The target was the Veg protein of an unclassified Mycoplasma.

Target sequence: MNITKIKNMLEENASKNVRFKFNGNRNQTEEFNGKIINTYKYLFVVKPNDTGIKRSFTYTDILIGNLEIHFED

Starting nanobody (VHH), numbered sequentially along the chain: QVQLQESGGGLVQAGGSLRLSCAVSGSFSIIFEVDWYRQAPGKQRELVASLPDDGGTDYADSVKGRFTITRDNAKNTVYLQMNSLKPEDTAVYYCHAFGIPSLRNLEAVDYWGQGTQVTVSS

Co-folded model of the target and the binder:
Amino acid sequence: MNITKIKNMLEENASKNVRFKFNGNRNQTEEFNGKIINTYKYLFVVKPNDTGIKRSFTYTDILIGNLEIHFED
Amino acid sequence: QVQLQESGGGLVQAGGSLRLSCAVSGSFSIIFEVDWYRQAPGKQRELVASLPDDGGTDYADSVKGRFTITRDNAKNTVYLQMNSLKPEDTAVYYCHAFGIPSLRNLEAVDYWGQGTQVTVSS
Repeated sequence: MNITKIKNMLEENASKNVRFKFNGNRNQTEEFNGKIINTYKYLFVVKPNDTGIKRSFTYTDILIGNLEIHFED
Repeated sequence: QVQLQESGGGLVQAGGSLRLSCAVSGSFSIIFEVDWYRQAPGKQRELVASLPDDGGTDYADSVKGRFTITRDNAKNTVYLQMNSLKPEDTAVYYCHAFGIPSLRNLEAVDYWGQGTQVTVSS
């Protein structure tokens, strides 16, 4: 998987309600449901359902497993 | 370092208008989106208006038709025009931006301003 394929996957799933699992805080895990709102050149923006406060991540965060996205119905 | 500086807050009568500014300054950063949030005392911070890089604006239902977000790229400034203000609009207003610090550092960073107080009297 490379950065371009990750960006394309996120663009194809934009605005779907999905589950995020973030592992980037020294083995502290954070999970939330939300939507991918925008996919920019270097970063993308998500909106958690519970807080409504947008967050950004890089495509590298997915590549290295710091952020997992689960596309569930 | 990138700084977001809000200005334009103040005291205004209900039905009045204010225009908030969010000036982006500092070190090299590429900014992809600037949003406005607000927080009333004892309440959660809430999204008010969004201005993505593609120009598709979005607004909270409570402000639709009354608030307008715009950008002046030459001045590196985002504006929130607030019309028909209500006492319920009383809050500290924050601008928030997403970007990267530089082309040498491709890590996602979000930036917050210090906030500007808006008080709407009845």

All structures and effects on binding described here were computed, and are best read as plausible estimates rather than measurements.

The first design made F32I+F98E in the starting nanobody. Phe32, in CDR1, had rested against the target's Tyr40, Tyr42 and Leu43, while Phe98, in CDR3, had covered its Val45, Lys54, Arg55 and Ser56. Where these changes were made, predicted affinity fell steeply, and the starting sequence remained the working design. No reliable binding mode emerged. Burying a carboxylate against target Val45 may have been costly, although the two changes could not be separated.

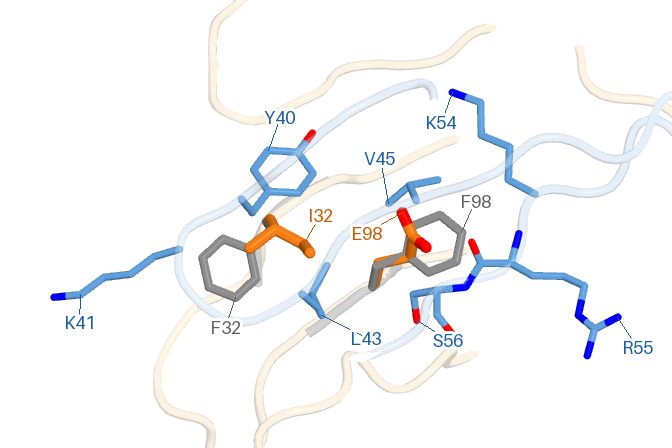
F32I+F98E, overlaid on the earlier pose near target Tyr40, Leu43, Val45 and Lys54, with old side chains gray, new ones orange and target residues blue. Only one of the repeated predictions is pictured each time, with dashes for its possible hydrogen bonds; the text follows the consensus of the predictions, so the two can differ.

F32M+F98N+A108H altered the same phenylalanines together with CDR3's Ala108, which had lain against target Leu43, Ser56 and Phe57. With these swapped in, the nanobody ended up a much weaker binder in the model and could not be placed with any certainty. Polar side chains at 98 and 108 were plausibly poor replacements for nonpolar contacts with the target's strands.

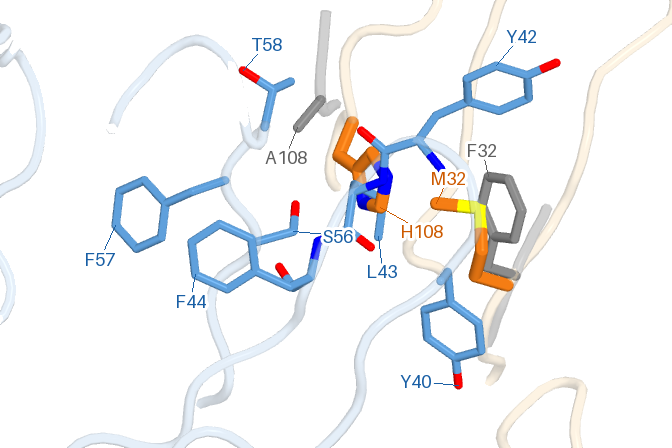
A108H and F32M, overlaid on the earlier pose beside target Tyr40, Tyr42, Leu43, Ser56 and Phe57.

In E33L+L103F, CDR1's Glu33 had lain against target Tyr40, hydrogen-bonded to it and formed a salt bridge with target Lys54. CDR3's Leu103 had touched target Tyr42. The predicted outcome, compared with the working design, was a large loss, with no well-defined complex. Leucine approximates glutamate in size but offers neither charge nor hydrogen bonding, a likely source of the damage.

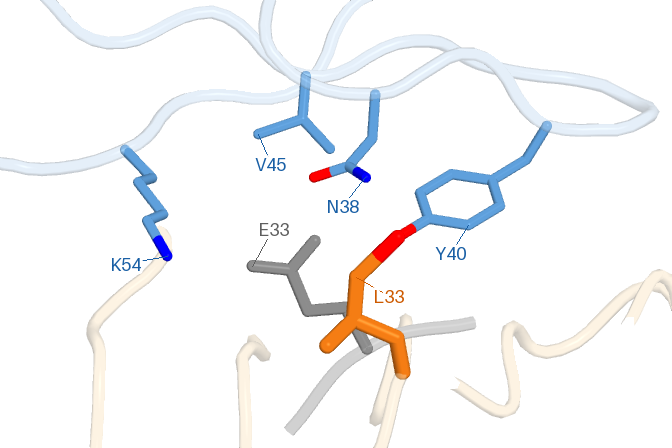
E33L among target Asn38, Tyr40, Val45 and Lys54.

D53F+G99D+L106F replaced Asp53 of CDR2, which had leaned on target Tyr40, and two CDR3 residues: Gly99, which had grazed target Leu43, and Leu106, which had met target Tyr42. With these changes, computed affinity dropped sharply. Neither Phe53 nor Asp99 held a lasting contact, and Phe106 only brushed target Thr58, Thr60 and Asp61. The binder's Phe32 also lost target Tyr42, and its Ala108 lost target Phe57, suggesting that the loops had shifted on the surface.

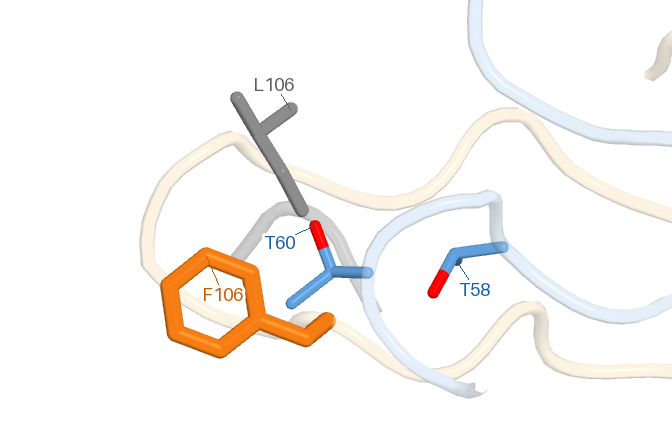
L106F near target Thr58 and Thr60, with the earlier binder overlaid on the new pose.

E33Y+D53M+G99L changed both binder acids that had touched target Tyr40, along with the glycine near target Leu43. Swapping them in left a far weaker predicted binder, with no dependable docking arrangement. Tyrosine can form hydrogen bonds, but it presumably could not replace Glu33 as the charged partner of target Lys54. Leucine at 99 may also have restricted the CDR3 backbone.

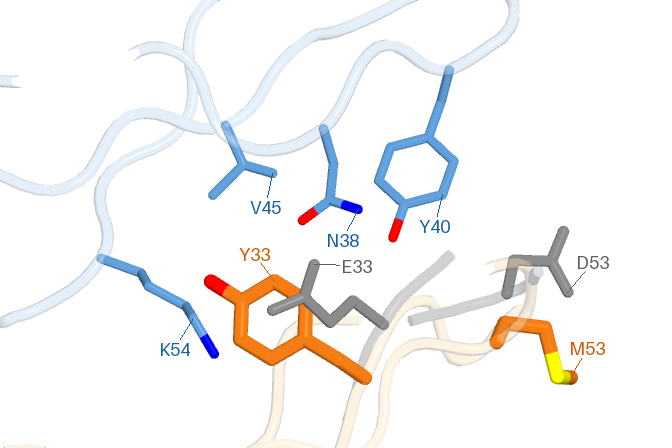
E33Y and D53M with target Asn38, Tyr40, Val45 and Lys54.

The next design was D35Q+D53F. Asp35, in CDR1, had made its own salt bridge to target Lys54, and Asp53 had bordered target Tyr40. Against the working design, the modelled result was a heavy loss, and the geometry of the complex was uncertain. Weaker attraction to the lysine, a bulky ring beside the tyrosine, or both could have been responsible.

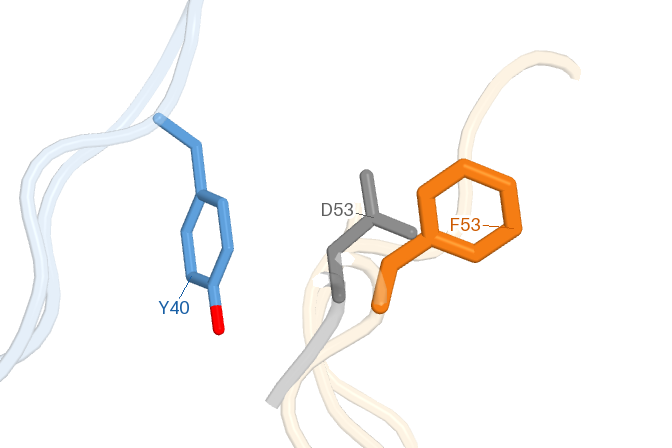
D53F beside target Tyr40, with the variant overlaid on the earlier pose.

E33N+G99L+V109L involved the glutamate that had linked target Tyr40 and Lys54, and CDR3's Gly99 and Val109, which had just reached target Leu43 and Ser56, respectively. Where this set was introduced, expected affinity plunged, and the model found no convincing placement. Asparagine is polar but shorter than glutamate and uncharged, so it probably could not serve both partners. The added bulk in CDR3 may have contributed.

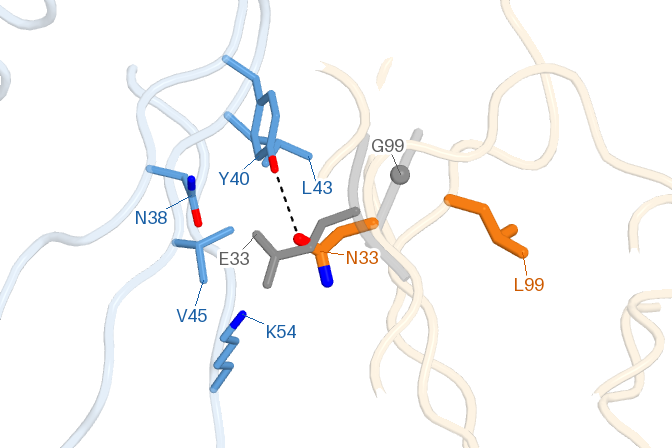
E33N and G99L near target Asn38, Tyr40, Leu43 and Lys54.

L106E+A108M was confined to CDR3, where Leu106 had contacted target Tyr42 and Ala108 had sat against target Leu43, Ser56 and Phe57. With this pair, the nanobody ended up binding far more weakly in the prediction, and its new contacts could not be assigned. Methionine may have been too long for a site that accommodated a methyl group, and glutamate may have suited the tyrosine ring poorly.

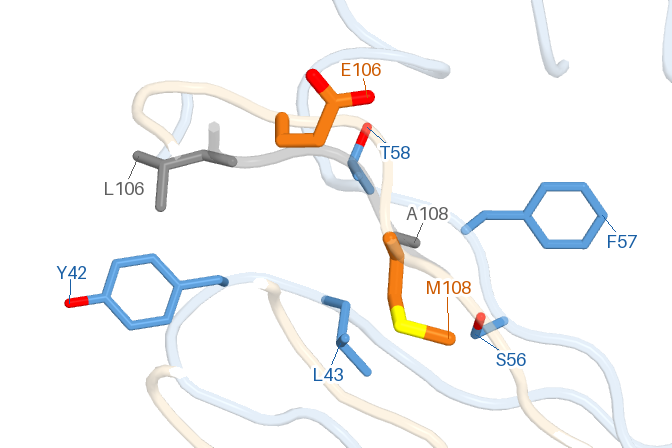
A108M and L106E with target Tyr42, Leu43, Ser56 and Phe57.

I100L+L103H+A108L also stayed within CDR3. Ile100 had touched target Tyr42 and Leu43, Leu103 had shared that tyrosine, and Ala108 had faced the target's strands. The computed outcome relative to the working design was a loss. Leu100 kept only target Tyr42, His103 made no persistent contact, and Leu108 merely skimmed target Ser56 and Thr58. The binder's Glu33 and Leu106 also stopped nestling against their tyrosines. A larger residue at 108 may have propped the loop away from the surface.

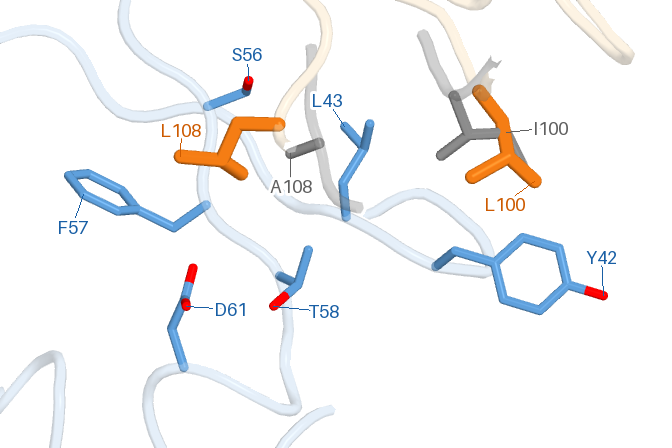
A108L and I100L near target Tyr42, Leu43, Ser56 and Thr58.

I30Y+F32Y+L106K changed residues that had all touched target Tyr42: Ile30 and Phe32 in CDR1, and Leu106 in CDR3. Where these changes were made, predicted affinity was roughly preserved, and they were not carried forward. Tyr30 had no stable partner, Tyr32 lay against target Tyr40, Lys41 and Leu43, and Lys106 still met target Tyr42, perhaps through its methylene chain. The contact from position 30 appeared dispensable.

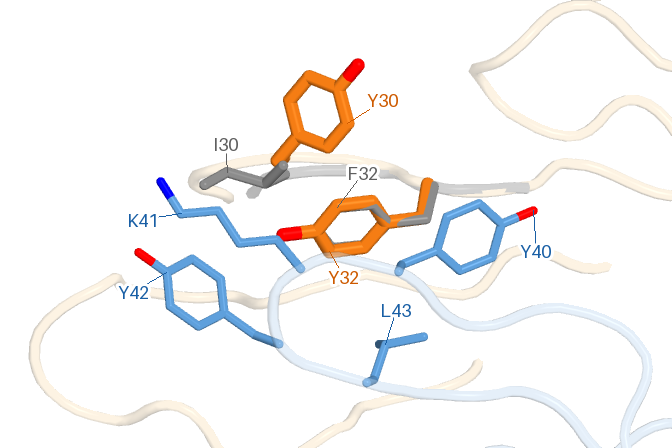
F32Y and I30Y beside target Tyr40, Lys41, Tyr42 and Leu43.

F98L+L103M+A108I replaced the CDR3 ring that had covered target Val45 and Lys54 through Ser56, a leucine on target Tyr42, and the alanine against target Leu43, Ser56 and Phe57. The swap produced a much weaker binder in the model, without a trustworthy pose. Crowding by the branched isoleucine would have fitted the earlier designs that enlarged position 108, though no single change was isolated.

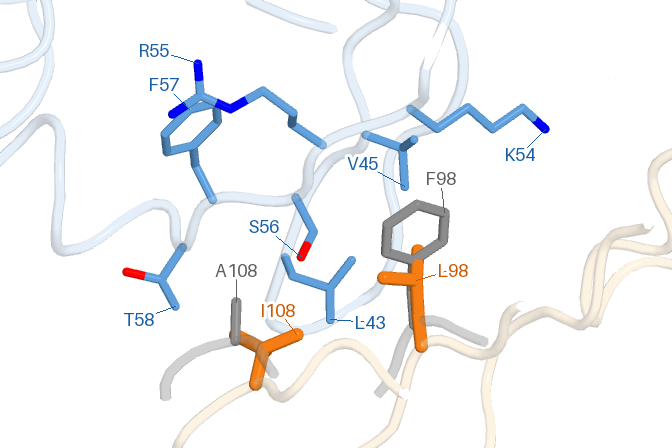
A108I and F98L with target Leu43, Val45, Lys54, Ser56 and Phe57.

In F32W+D35Q, the old CDR1 phenylalanine had spanned target Tyr40, Tyr42 and Leu43, and the aspartate had paired with target Lys54. Set beside the working design, the predicted outcome was a loss. Trp32 kept the same neighbours, while Gln35 touched the lysine without a salt bridge. The binder's Glu33 and Asp53 no longer lay snugly against target Tyr40. The larger ring may have displaced them, compounding the loss of charge.

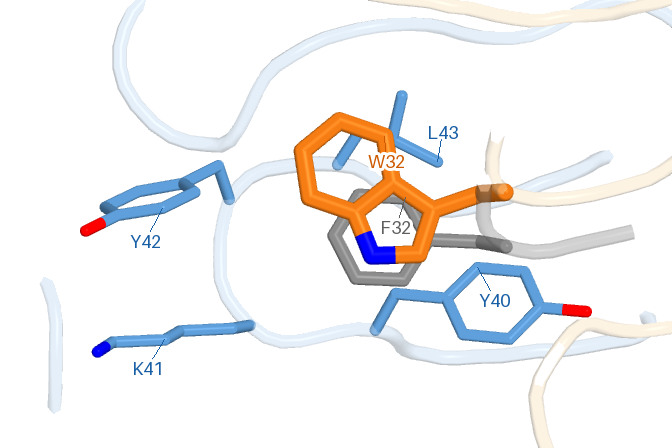
F32W among target Tyr40, Lys41, Tyr42 and Leu43.

E33V+I100V put valines in place of the glutamate bonded to target Tyr40 and Lys54 and the isoleucine resting on target Tyr42 and Leu43. With both in place, modelled affinity fell a long way, and no settled complex was obtained. Every design lacking Glu33 had fared similarly, which pointed to its carboxylate as important, although it had never been changed alone.

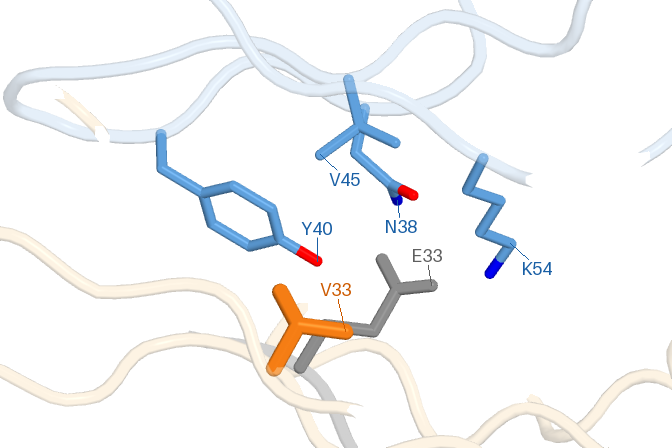
E33V with target Asn38, Tyr40, Val45 and Lys54.

F32I+P52Q altered the CDR1 ring on target Tyr40, Tyr42 and Leu43, and CDR2's Pro52, which had also adjoined that Tyr40. Once these were swapped in, the nanobody was predicted to be a far weaker binder. Its position was too uncertain for contacts to explain why. Isoleucine, which branches close to the backbone, may have fitted badly at 32, or glutamine may have been too long at 52.

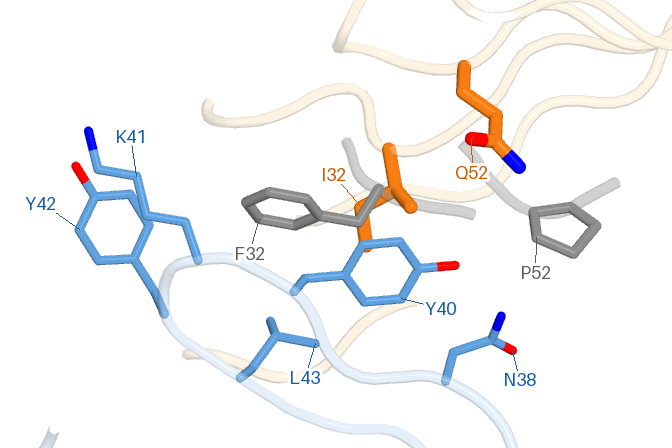
F32I+P52Q, overlaid on the earlier pose near target Asn38, Tyr40, Tyr42 and Leu43.

F32A+F98L again replaced Phe32, the neighbour of target Tyr40, Tyr42 and Leu43, and Phe98, which had lain over target Val45 and Lys54 through Ser56. The computed outcome against the working design was a gain, and this became the new working design. Ala32 retained target Tyr40 and Leu43, and Leu98 kept all of its predecessor's partners, although Ala108 lost target Leu43. Neither position apparently needed an aromatic ring. Smaller nonpolar side chains may have let the loops settle more easily, and the earlier loss involving F98L probably reflected its different context.

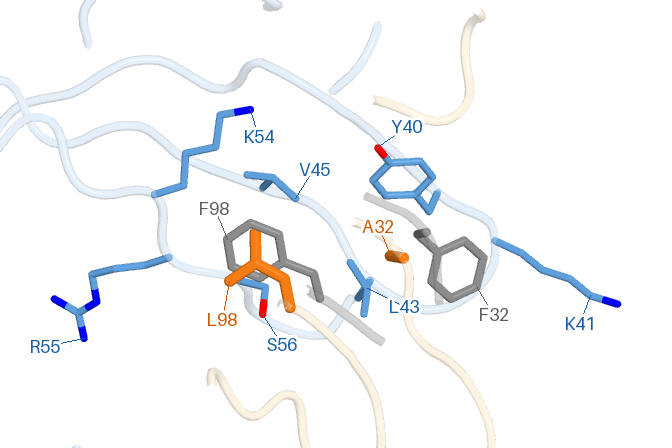
F98L and F32A with target Tyr40, Leu43, Val45, Lys54 and Ser56.

On that background, D35W+L98I+L106Y changed the aspartate paired with target Lys54, the new leucine over the target's strands, and the leucine on target Tyr42. Where these changes were made, expected affinity dropped severely, so they were discarded. No credible binding mode remained. Tryptophan removed a charge and added considerable bulk near the lysine, a plausible cause, though the altered shapes at 98 and 106 could also have mattered.

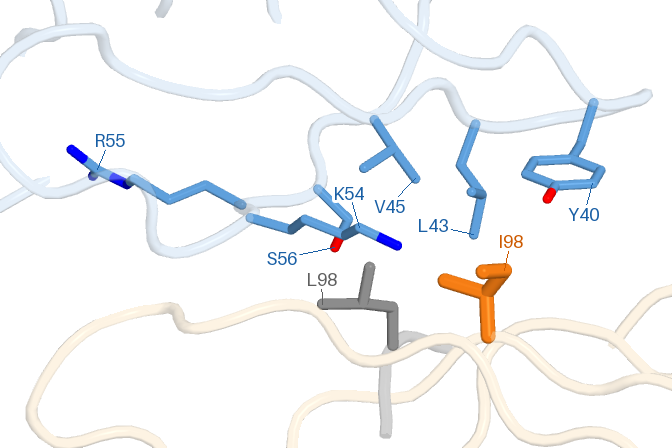
L98I near target Leu43, Val45, Lys54, Arg55 and Ser56.

I30S+P52S+P101E was likewise built on F32A+F98L. There, Ile30 had touched target Tyr42, Pro52 had only grazed target Asn38 and Tyr40, and CDR3's Pro101 had made no sustained contact. With these swapped in, the nanobody ended up a stronger predicted binder, and the changes were kept. Ser52 rested against target Tyr40, while Ser30 and Glu101 had no consistent partners. Removing the prolines may have allowed CDR2 and CDR3 to relax, but the contacts alone did not establish the cause.

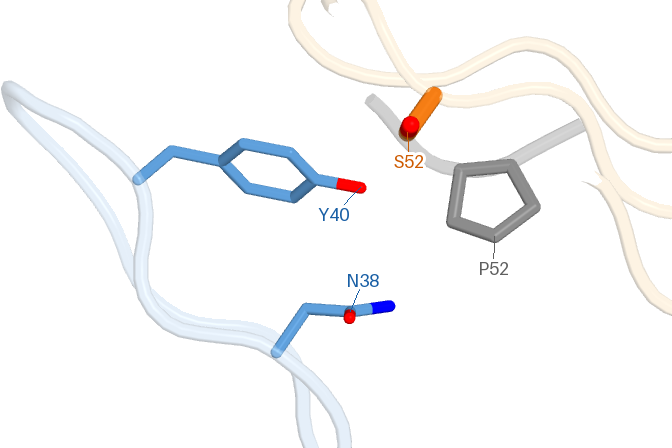
P52S beside target Asn38 and Tyr40.

This design, I30S+F32A+P52S+F98L+P101E, was the best overall. It was predicted to bind far better than the starting nanobody, with a confidently modelled interface.

Final sequence: QVQLQESGGGLVQAGGSLRLSCAVSGSFSSIAEVDWYRQAPGKQRELVASLSDDGGTDYADSVKGRFTITRDNAKNTVYLQMNSLKPEDTAVYYCHALGIESLRNLEAVDYWGQGTQVTVSS

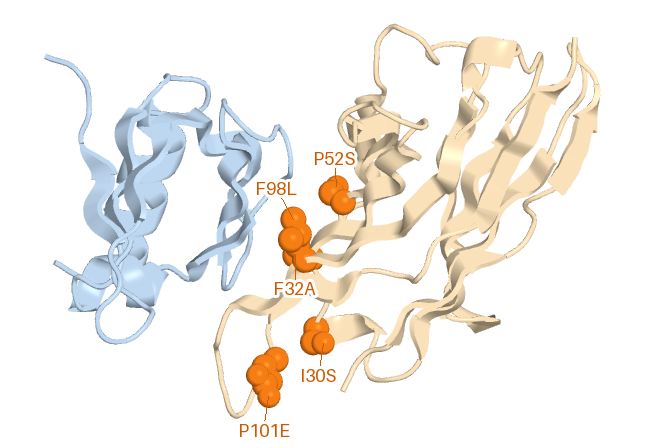
The final complex, with the target pale blue, the binder pale orange and side chains that differ from the start shown as orange spheres.

The predictions favored a binder that met target Tyr40 and Lys54 with polar groups and covered the surrounding surface with modest aliphatic side chains. Glu33 supplied the salt bridge to that lysine and hydrogen bonds to target Asn38 and Tyr40. The binder's Ser50 also bonded to the lysine, while its Ser52 and Asp53 flanked the tyrosine. Asp35 seemed worth retaining, although its salt bridge was not among the final contacts.

Around this centre, the favored residues were Ala32 against target Tyr40 and Leu43, Leu98 over target Val45 and Ser56, and Ala108 against target Ser56 and Phe57, with Ile100, Leu103 and Leu106 gathered on target Tyr42. The framework also took part: its Tyr37, Arg45 and Trp112 contacted target Ile53, and its Tyr37 and Gln44 hydrogen-bonded to the target backbone. The predictions disfavored designs that removed the acids at 33, 35 or 53, made 98 polar, or enlarged 99 or 108. Because changes always came in groups, each of these preferences remained an inference.